# A minibinder for 1-aminocyclopropane-1-carboxylate deaminase

The binder covers a surface of 1-aminocyclopropane-1-carboxylate deaminase, from Actinomycetes, where glycine-rich loops lie among arginines and aromatic side chains. It has 67 residues, arranged as four helices and a C-terminal tail. All structures and binding outcomes here are computed predictions, untested by experiment.

Target sequence: MPHSPLNLVHDERLARLGVTLHLKRDDLIHPELTGNKWRKLKHNLTAAREQGHTALLTFGGAYSNHIRATAAAGHHYGFRTVGVIRGEQHLPLNESLARATAHGMTLTYLDRQTYRRKTDPPGLVADLLARFGPAYVLPEGGSNALAVRGTAELPAEIDQDFDLICCACGTGGTLAGIAGALRPGQRALGFSALRGGQFLAGEVARLQLAEFGRVGDNWAVQCEFHFGGYARTKPELVEFAADFGARHGLRLDLVYVAKMLYGIYAMAGRGEIAPGTRVVAVITG

Starting binder sequence: MEERDYRLLNEYIQRADVEAAAALFDKYPHVAMNAVEEAYDSGKLSEKDFSRLIDALKEVGIIIDDF

Each round makes substitutions in the incumbent, the best design so far, and compares the variant with it.

## Helix 3 and the flanking contacts

Round 1 introduces p.Met33Glu + p.Asp41Glu + p.Val60Ala. In simulations, this variant binds far less favorably than the incumbent. No reliable pose emerges, so only the old contacts can guide us. Binder Met33 packs against target Leu194 and Tyr230, a greasy setting that probably suits glutamate poorly. Binder Asp41 forms a salt bridge with target Arg195, and binder Val60 rests on target Tyr63. Disturbing any of these could be responsible.

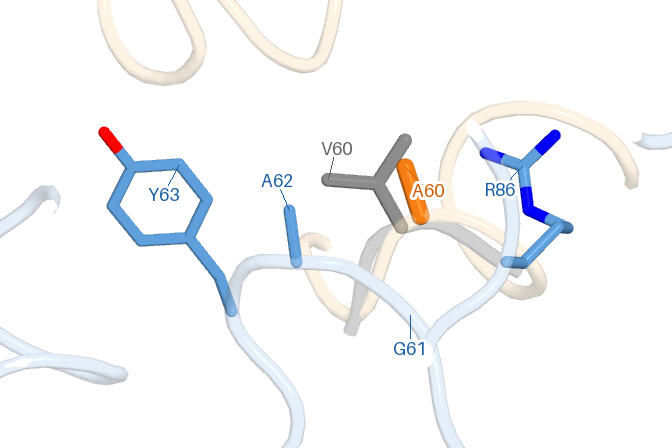
The p.Val60Ala site, overlaid on the incumbent's pose near target Ala62, Tyr63 and Arg86, with the old side chain gray, the new one orange and target residues blue. Here and below, any dashes link polar atoms that lie close in one sampled model; only those that persist from model to model count as bonds in the text.

Round 2 tests p.Asn34His + p.Glu37Asn + p.Phe67Leu. When these are modeled, the complex is severely destabilized and its geometry becomes uncertain. In the incumbent, binder Asn34 and Glu37 both hydrogen-bond to the backbone of target Tyr230, and Glu37 also reaches that of target Arg195. Such bonds depend on reach and orientation, which histidine and the shorter asparagine may not reproduce. Binder Phe67 only grazes the target, but cannot be cleared of blame.

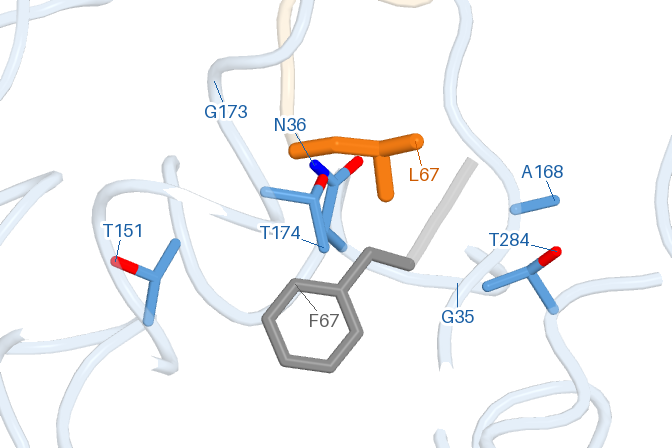
The p.Phe67Leu site, overlaid on the incumbent's pose near target Asn36, Thr174 and Thr284.

Round 3 combines p.Glu38Lys + p.Asp41Lys + p.Phe67Leu. With these installed, the binder is predicted to be far inferior. Again there is no dependable pose. Binder Glu38 brushes target Arg195 and binder Asp41 pairs with it, so two lysines would plausibly turn attraction into repulsion. The leucine's share is unknown.

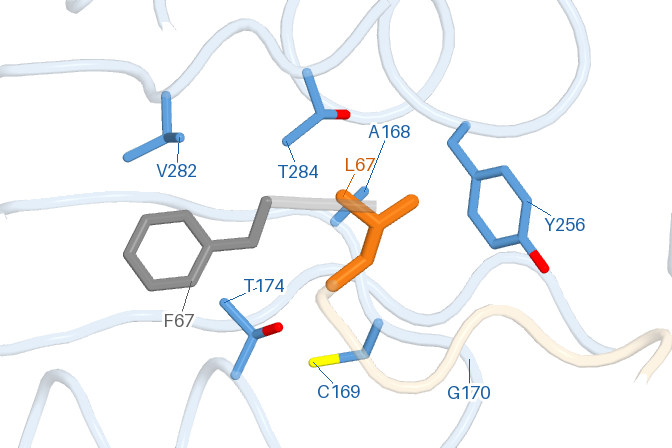
The p.Phe67Leu site, superimposed on the incumbent's pose beside target Cys169, Tyr256 and Thr284.

## Helices 2 and 4 and the arginine cluster

Round 4 brings p.Ala22Asp + p.Ile54Leu + p.Phe67Gln. Relative to the incumbent, the combination seems to favor complex formation in the model. Binder Asp22 keeps alanine's packing against target Arg112 and adds salt bridges to target Arg86 and Arg116. Binder Leu54 lies on target Phe199, as isoleucine did, and binder Gln67 touches the target only lightly. Binder Phe50 loses contact with target Gly196. Charge complementarity is an appealing explanation, although no substitution is tested alone. All three carry forward in the new incumbent.

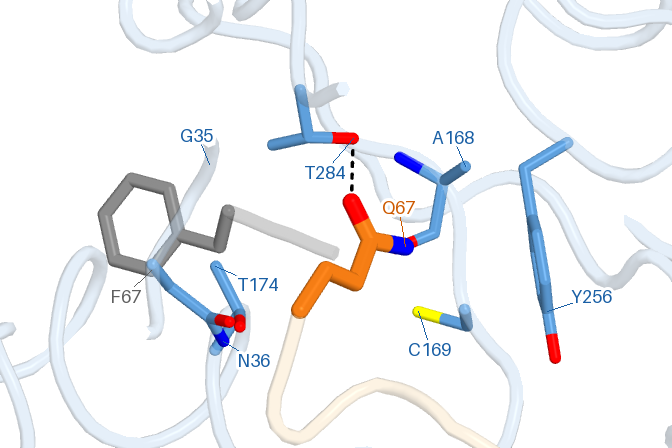
The p.Phe67Gln site among target Cys169, Thr174, Tyr256 and Thr284.

Round 5 makes the single substitution p.Val60Trp. Set against the incumbent, this variant is a weaker predicted binder. The backbone hydrogen bond from binder Val60 to target Tyr63 gives way to tryptophan packing on target Arg86, which loses its salt bridge with binder Asp22. The tail gains a bond to target Thr284 but loses contacts with target Gly170 and Gly172. The bulky ring appears to unsettle the surrounding fit.

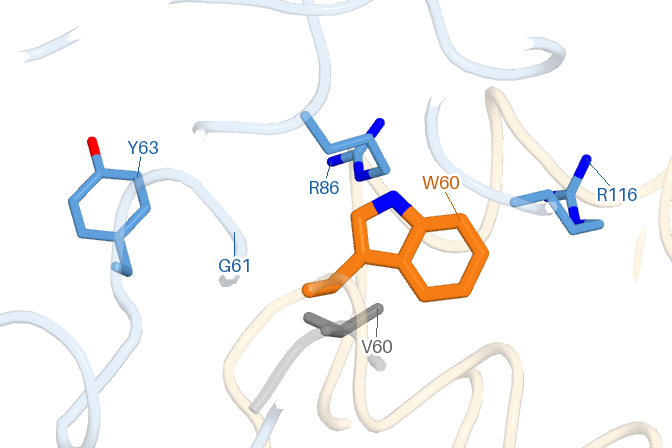
The p.Val60Trp site with target Tyr63, Arg86 and Arg116.

Round 6 tries p.Val60Lys. The simulated variant binds far less favorably than the incumbent. Lysine also forfeits the bond to target Tyr63 and leans on target Arg86, now placing a positive charge near both Arg86 and Arg112. Binder Lys58 loses its salt bridge to target Glu203, and binder Ile64 its bond to target Tyr256. Together, these two rounds suggest that a long side chain fits poorly here, and that positive charge compounds the problem.

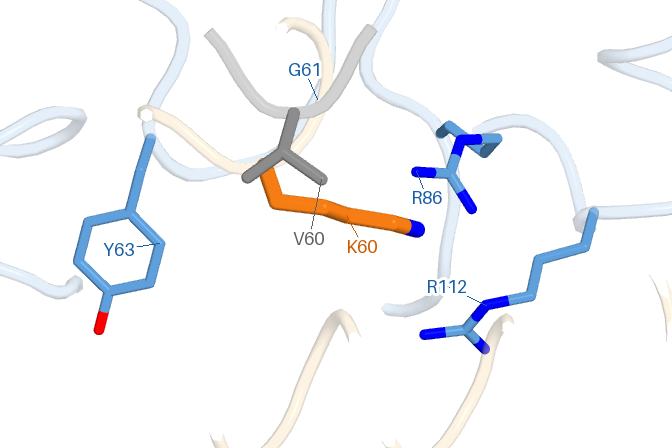
The p.Val60Lys site with target Tyr63, Arg86 and Arg112.

Round 7 introduces p.Asp26Lys + p.Asn34Thr + p.Asp41Arg. Modeling them greatly destabilizes the complex. No trustworthy pose remains. Binder Asp26 bridges target Arg86 and Arg112, and binder Asp41 pairs with target Arg195, so both charge reversals would be expected to repel. Threonine may also miss the hydrogen bonds that binder Asn34 makes to target Tyr230 and Arg232. These effects cannot be separated.

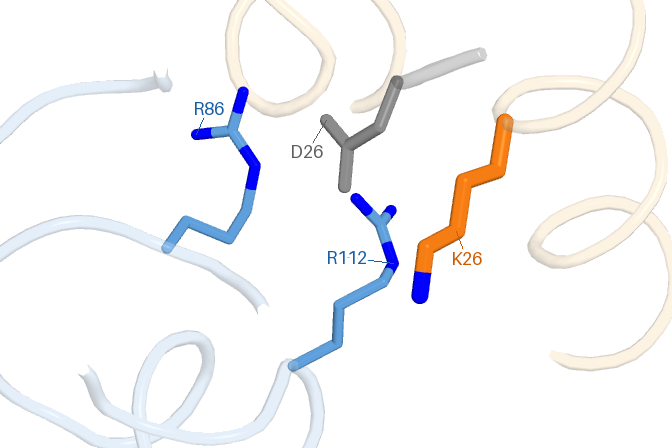
The p.Asp26Lys site with target Arg86 and Arg112.

Round 8 tests p.Val18Gln + p.Glu37Tyr + p.Glu59Asp. With these in place, the binder is expected to prove far inferior. Its placement is unresolved. In the incumbent, binder Val18 just reaches target Arg116, while binder Glu59 forms salt bridges with target Arg86 and Arg116. Aspartate preserves that charge with less reach. Tyrosine is the more drastic change, putting a ring where binder Glu37 bonds to the target backbone, but this round cannot establish the cause.

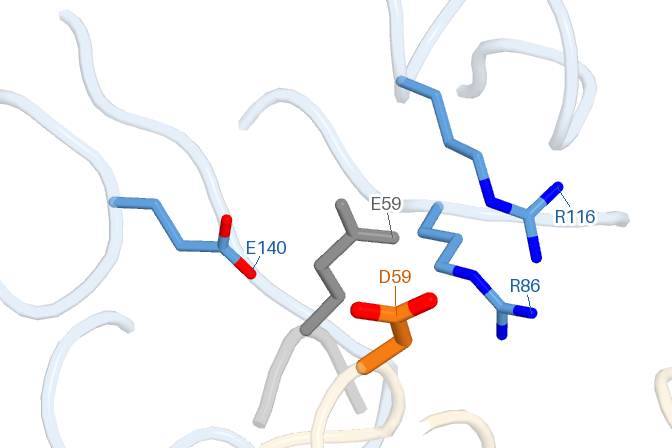
The p.Glu59Asp site with target Arg86, Arg116 and Glu140.

## The tail and the loops around target Tyr230

Round 9 makes p.Ile63Asn. Relative to the incumbent, it seems to favor the modeled complex strongly. Binder Ile63 simply packed against target Gly170. Asparagine hydrogen-bonds to the backbone of target Tyr63 and Asn65 and packs on Asn65, while its own backbone bonds to target Tyr256. An amide can both donate and accept hydrogen bonds, so it probably satisfies polar groups that isoleucine could not.

The interface also shifts elsewhere: binder Tyr40 gains packing on target Gln198 and Phe199, while the salt bridge between binder Lys58 and target Glu203 disappears. This variant becomes the incumbent.

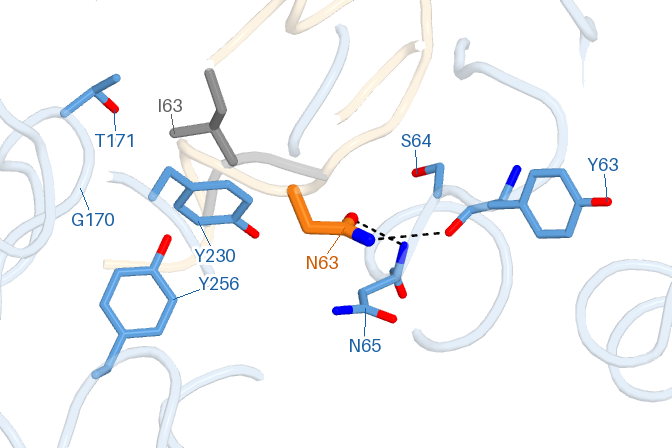
The p.Ile63Asn site among target Tyr63, Asn65, Gly170 and Tyr256.

Round 10 examines p.Glu37Phe. Compared with the incumbent, the variant is computed to be a much weaker binder. Phenylalanine packs on target Leu194 and Phe199 but cannot make glutamate's hydrogen bonds to the backbone of target Arg195 and Tyr230. Binder Met33 also loses target Leu194, and new salt bridges elsewhere do not compensate. Since the asparagine and tyrosine variants fared badly too, this site likely needs glutamate's combination of length and hydrogen-bond acceptors.

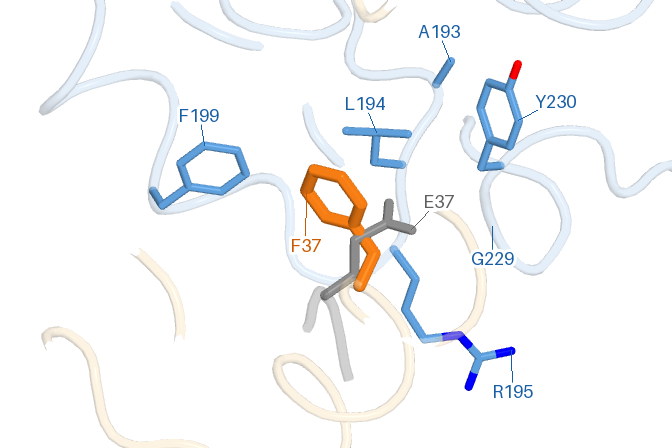
The p.Glu37Phe site with target Leu194, Arg195, Phe199 and Tyr230.

Round 11 combines p.Tyr6Arg + p.Ile62Leu + p.Ile64Leu. In simulations, the variant binds about as favorably as the incumbent. Binder position 6 has no lasting target contact with either side chain. Both leucines still pack on target Tyr230, and binder Leu64 retains backbone bonding to target Thr171. The backbone bonds from these two positions to target Tyr230 and Tyr256 lapse, while binder Asp65 gains a hydrogen bond to target Thr171. Similar hydrophobic side chains appear to serve equally well, and the incumbent stays.

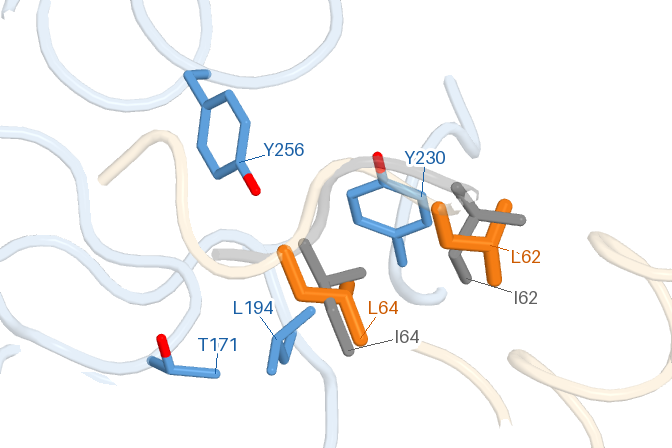
The p.Ile62Leu and p.Ile64Leu sites with target Thr171, Leu194, Tyr230 and Tyr256.

Round 12 isolates p.Ile62Leu. When it is modeled, the stability of the complex is essentially unaffected. This time the backbone bond to target Tyr230 survives and the packing is lost, the reverse of the preceding round. The exact contact at this position seems to matter little between these isomers, and isoleucine is retained.

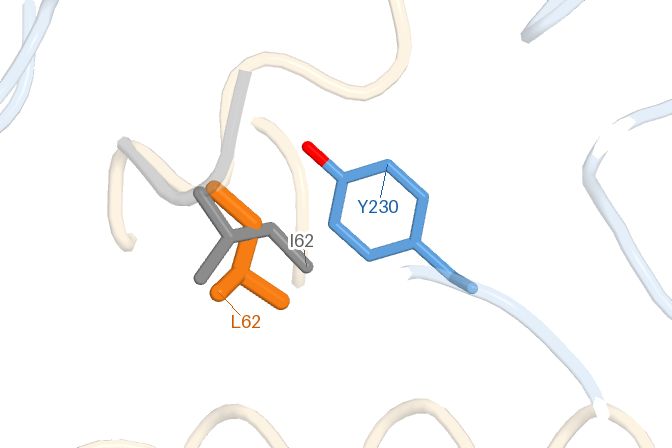
The p.Ile62Leu site beside target Tyr230.

## Charged and polar contacts across the interface

Round 13 tests p.Glu59Asp alone. With it installed, the binder is predicted to be roughly equivalent. Binder Glu59 now packs on target Tyr115 and Arg116 and forms salt bridges with target Arg116 and Lys118. Aspartate loses Arg116 but keeps the other partners, and either acid sits near the like charge of target Glu140. The tail trades bonds to target Tyr230 and Tyr256 for bonds to Thr171. The incumbent stands, and this tolerance hints that round 8 suffered from its other substitutions, although the background has since changed.

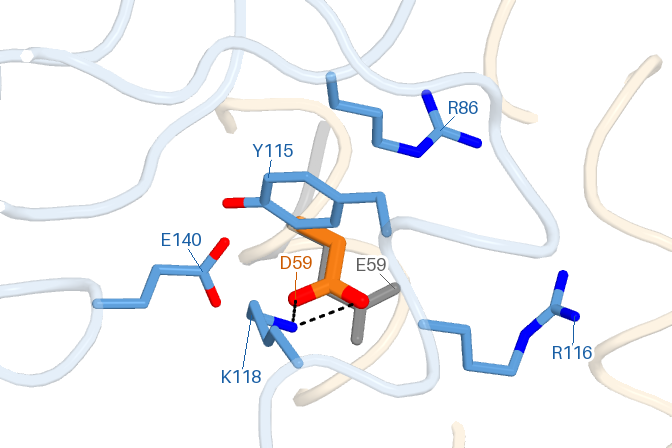
The p.Glu59Asp site with target Tyr115, Arg116, Lys118 and Glu140.

Round 14 introduces p.Asn34Glu + p.Asn63Gly + p.Asp66Asn. Relative to the incumbent, these seem to disfavor complex formation strongly in the model. Binder Glu34 gains a salt bridge to target Arg232 but loses the bond to the backbone of target Tyr230. Binder Gly63 bonds through its backbone to target Tyr230 and Tyr256, yet has no side chain to engage target Tyr63 and Asn65. Binder Asn66 reduces a salt bridge with target Lys37 to a hydrogen bond. Losing the amide at position 63 is a plausible cause, given round 9, but all three may contribute.

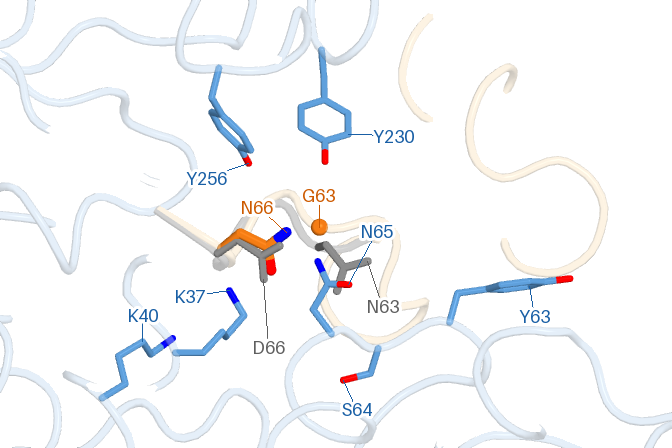
The p.Asp66Asn and p.Asn63Gly sites with target Lys37, Tyr63, Asn65 and Tyr256.

## What the target asks of a binder

The best design is the round 9 variant, carrying p.Ala22Asp + p.Ile54Leu + p.Ile63Asn + p.Phe67Gln. Its interface is modeled with confidence, and it is predicted to bind far better than the starting design.

Final binder sequence: MEERDYRLLNEYIQRADVEAADALFDKYPHVAMNAVEEAYDSGKLSEKDFSRLLDALKEVGINIDDQ

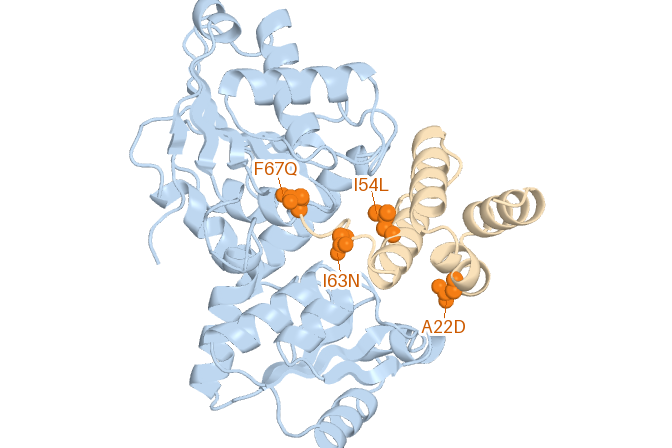
The whole final complex, with the target pale blue, the binder pale orange and side chains that differ from the start shown as orange spheres.

The predictions favor polar side chains that reach the target's loop backbone. Binder Asn63 and Glu37 have the clearest support, each from a single substitution. Binder Asn34 makes a similar contact, though it is never varied alone. In the final model, binder Gln67 also settles against target Gly172 to Thr174 and Thr284 through hydrogen bonds.

They also favor acids facing the target's basic residues: binder Asp22 and Asp26 at the cluster of Arg86, Arg112 and Arg116, Asp41 at Arg195, Asp66 at Lys37, and either acid at position 59 near Lys118. Most of this evidence comes from contacts and combined substitutions. Nonpolar packing completes the interface, with binder Met33 on target Leu194 and Tyr230, binder Tyr40, Phe50 and Leu54 on target Phe199, and isoleucine or leucine at binder positions 62 and 64.

The models argue against an aromatic ring at binder position 37, a return to isoleucine at 63, a bulky or basic replacement for Val60 and, less directly, positive charges opposite the target's arginines.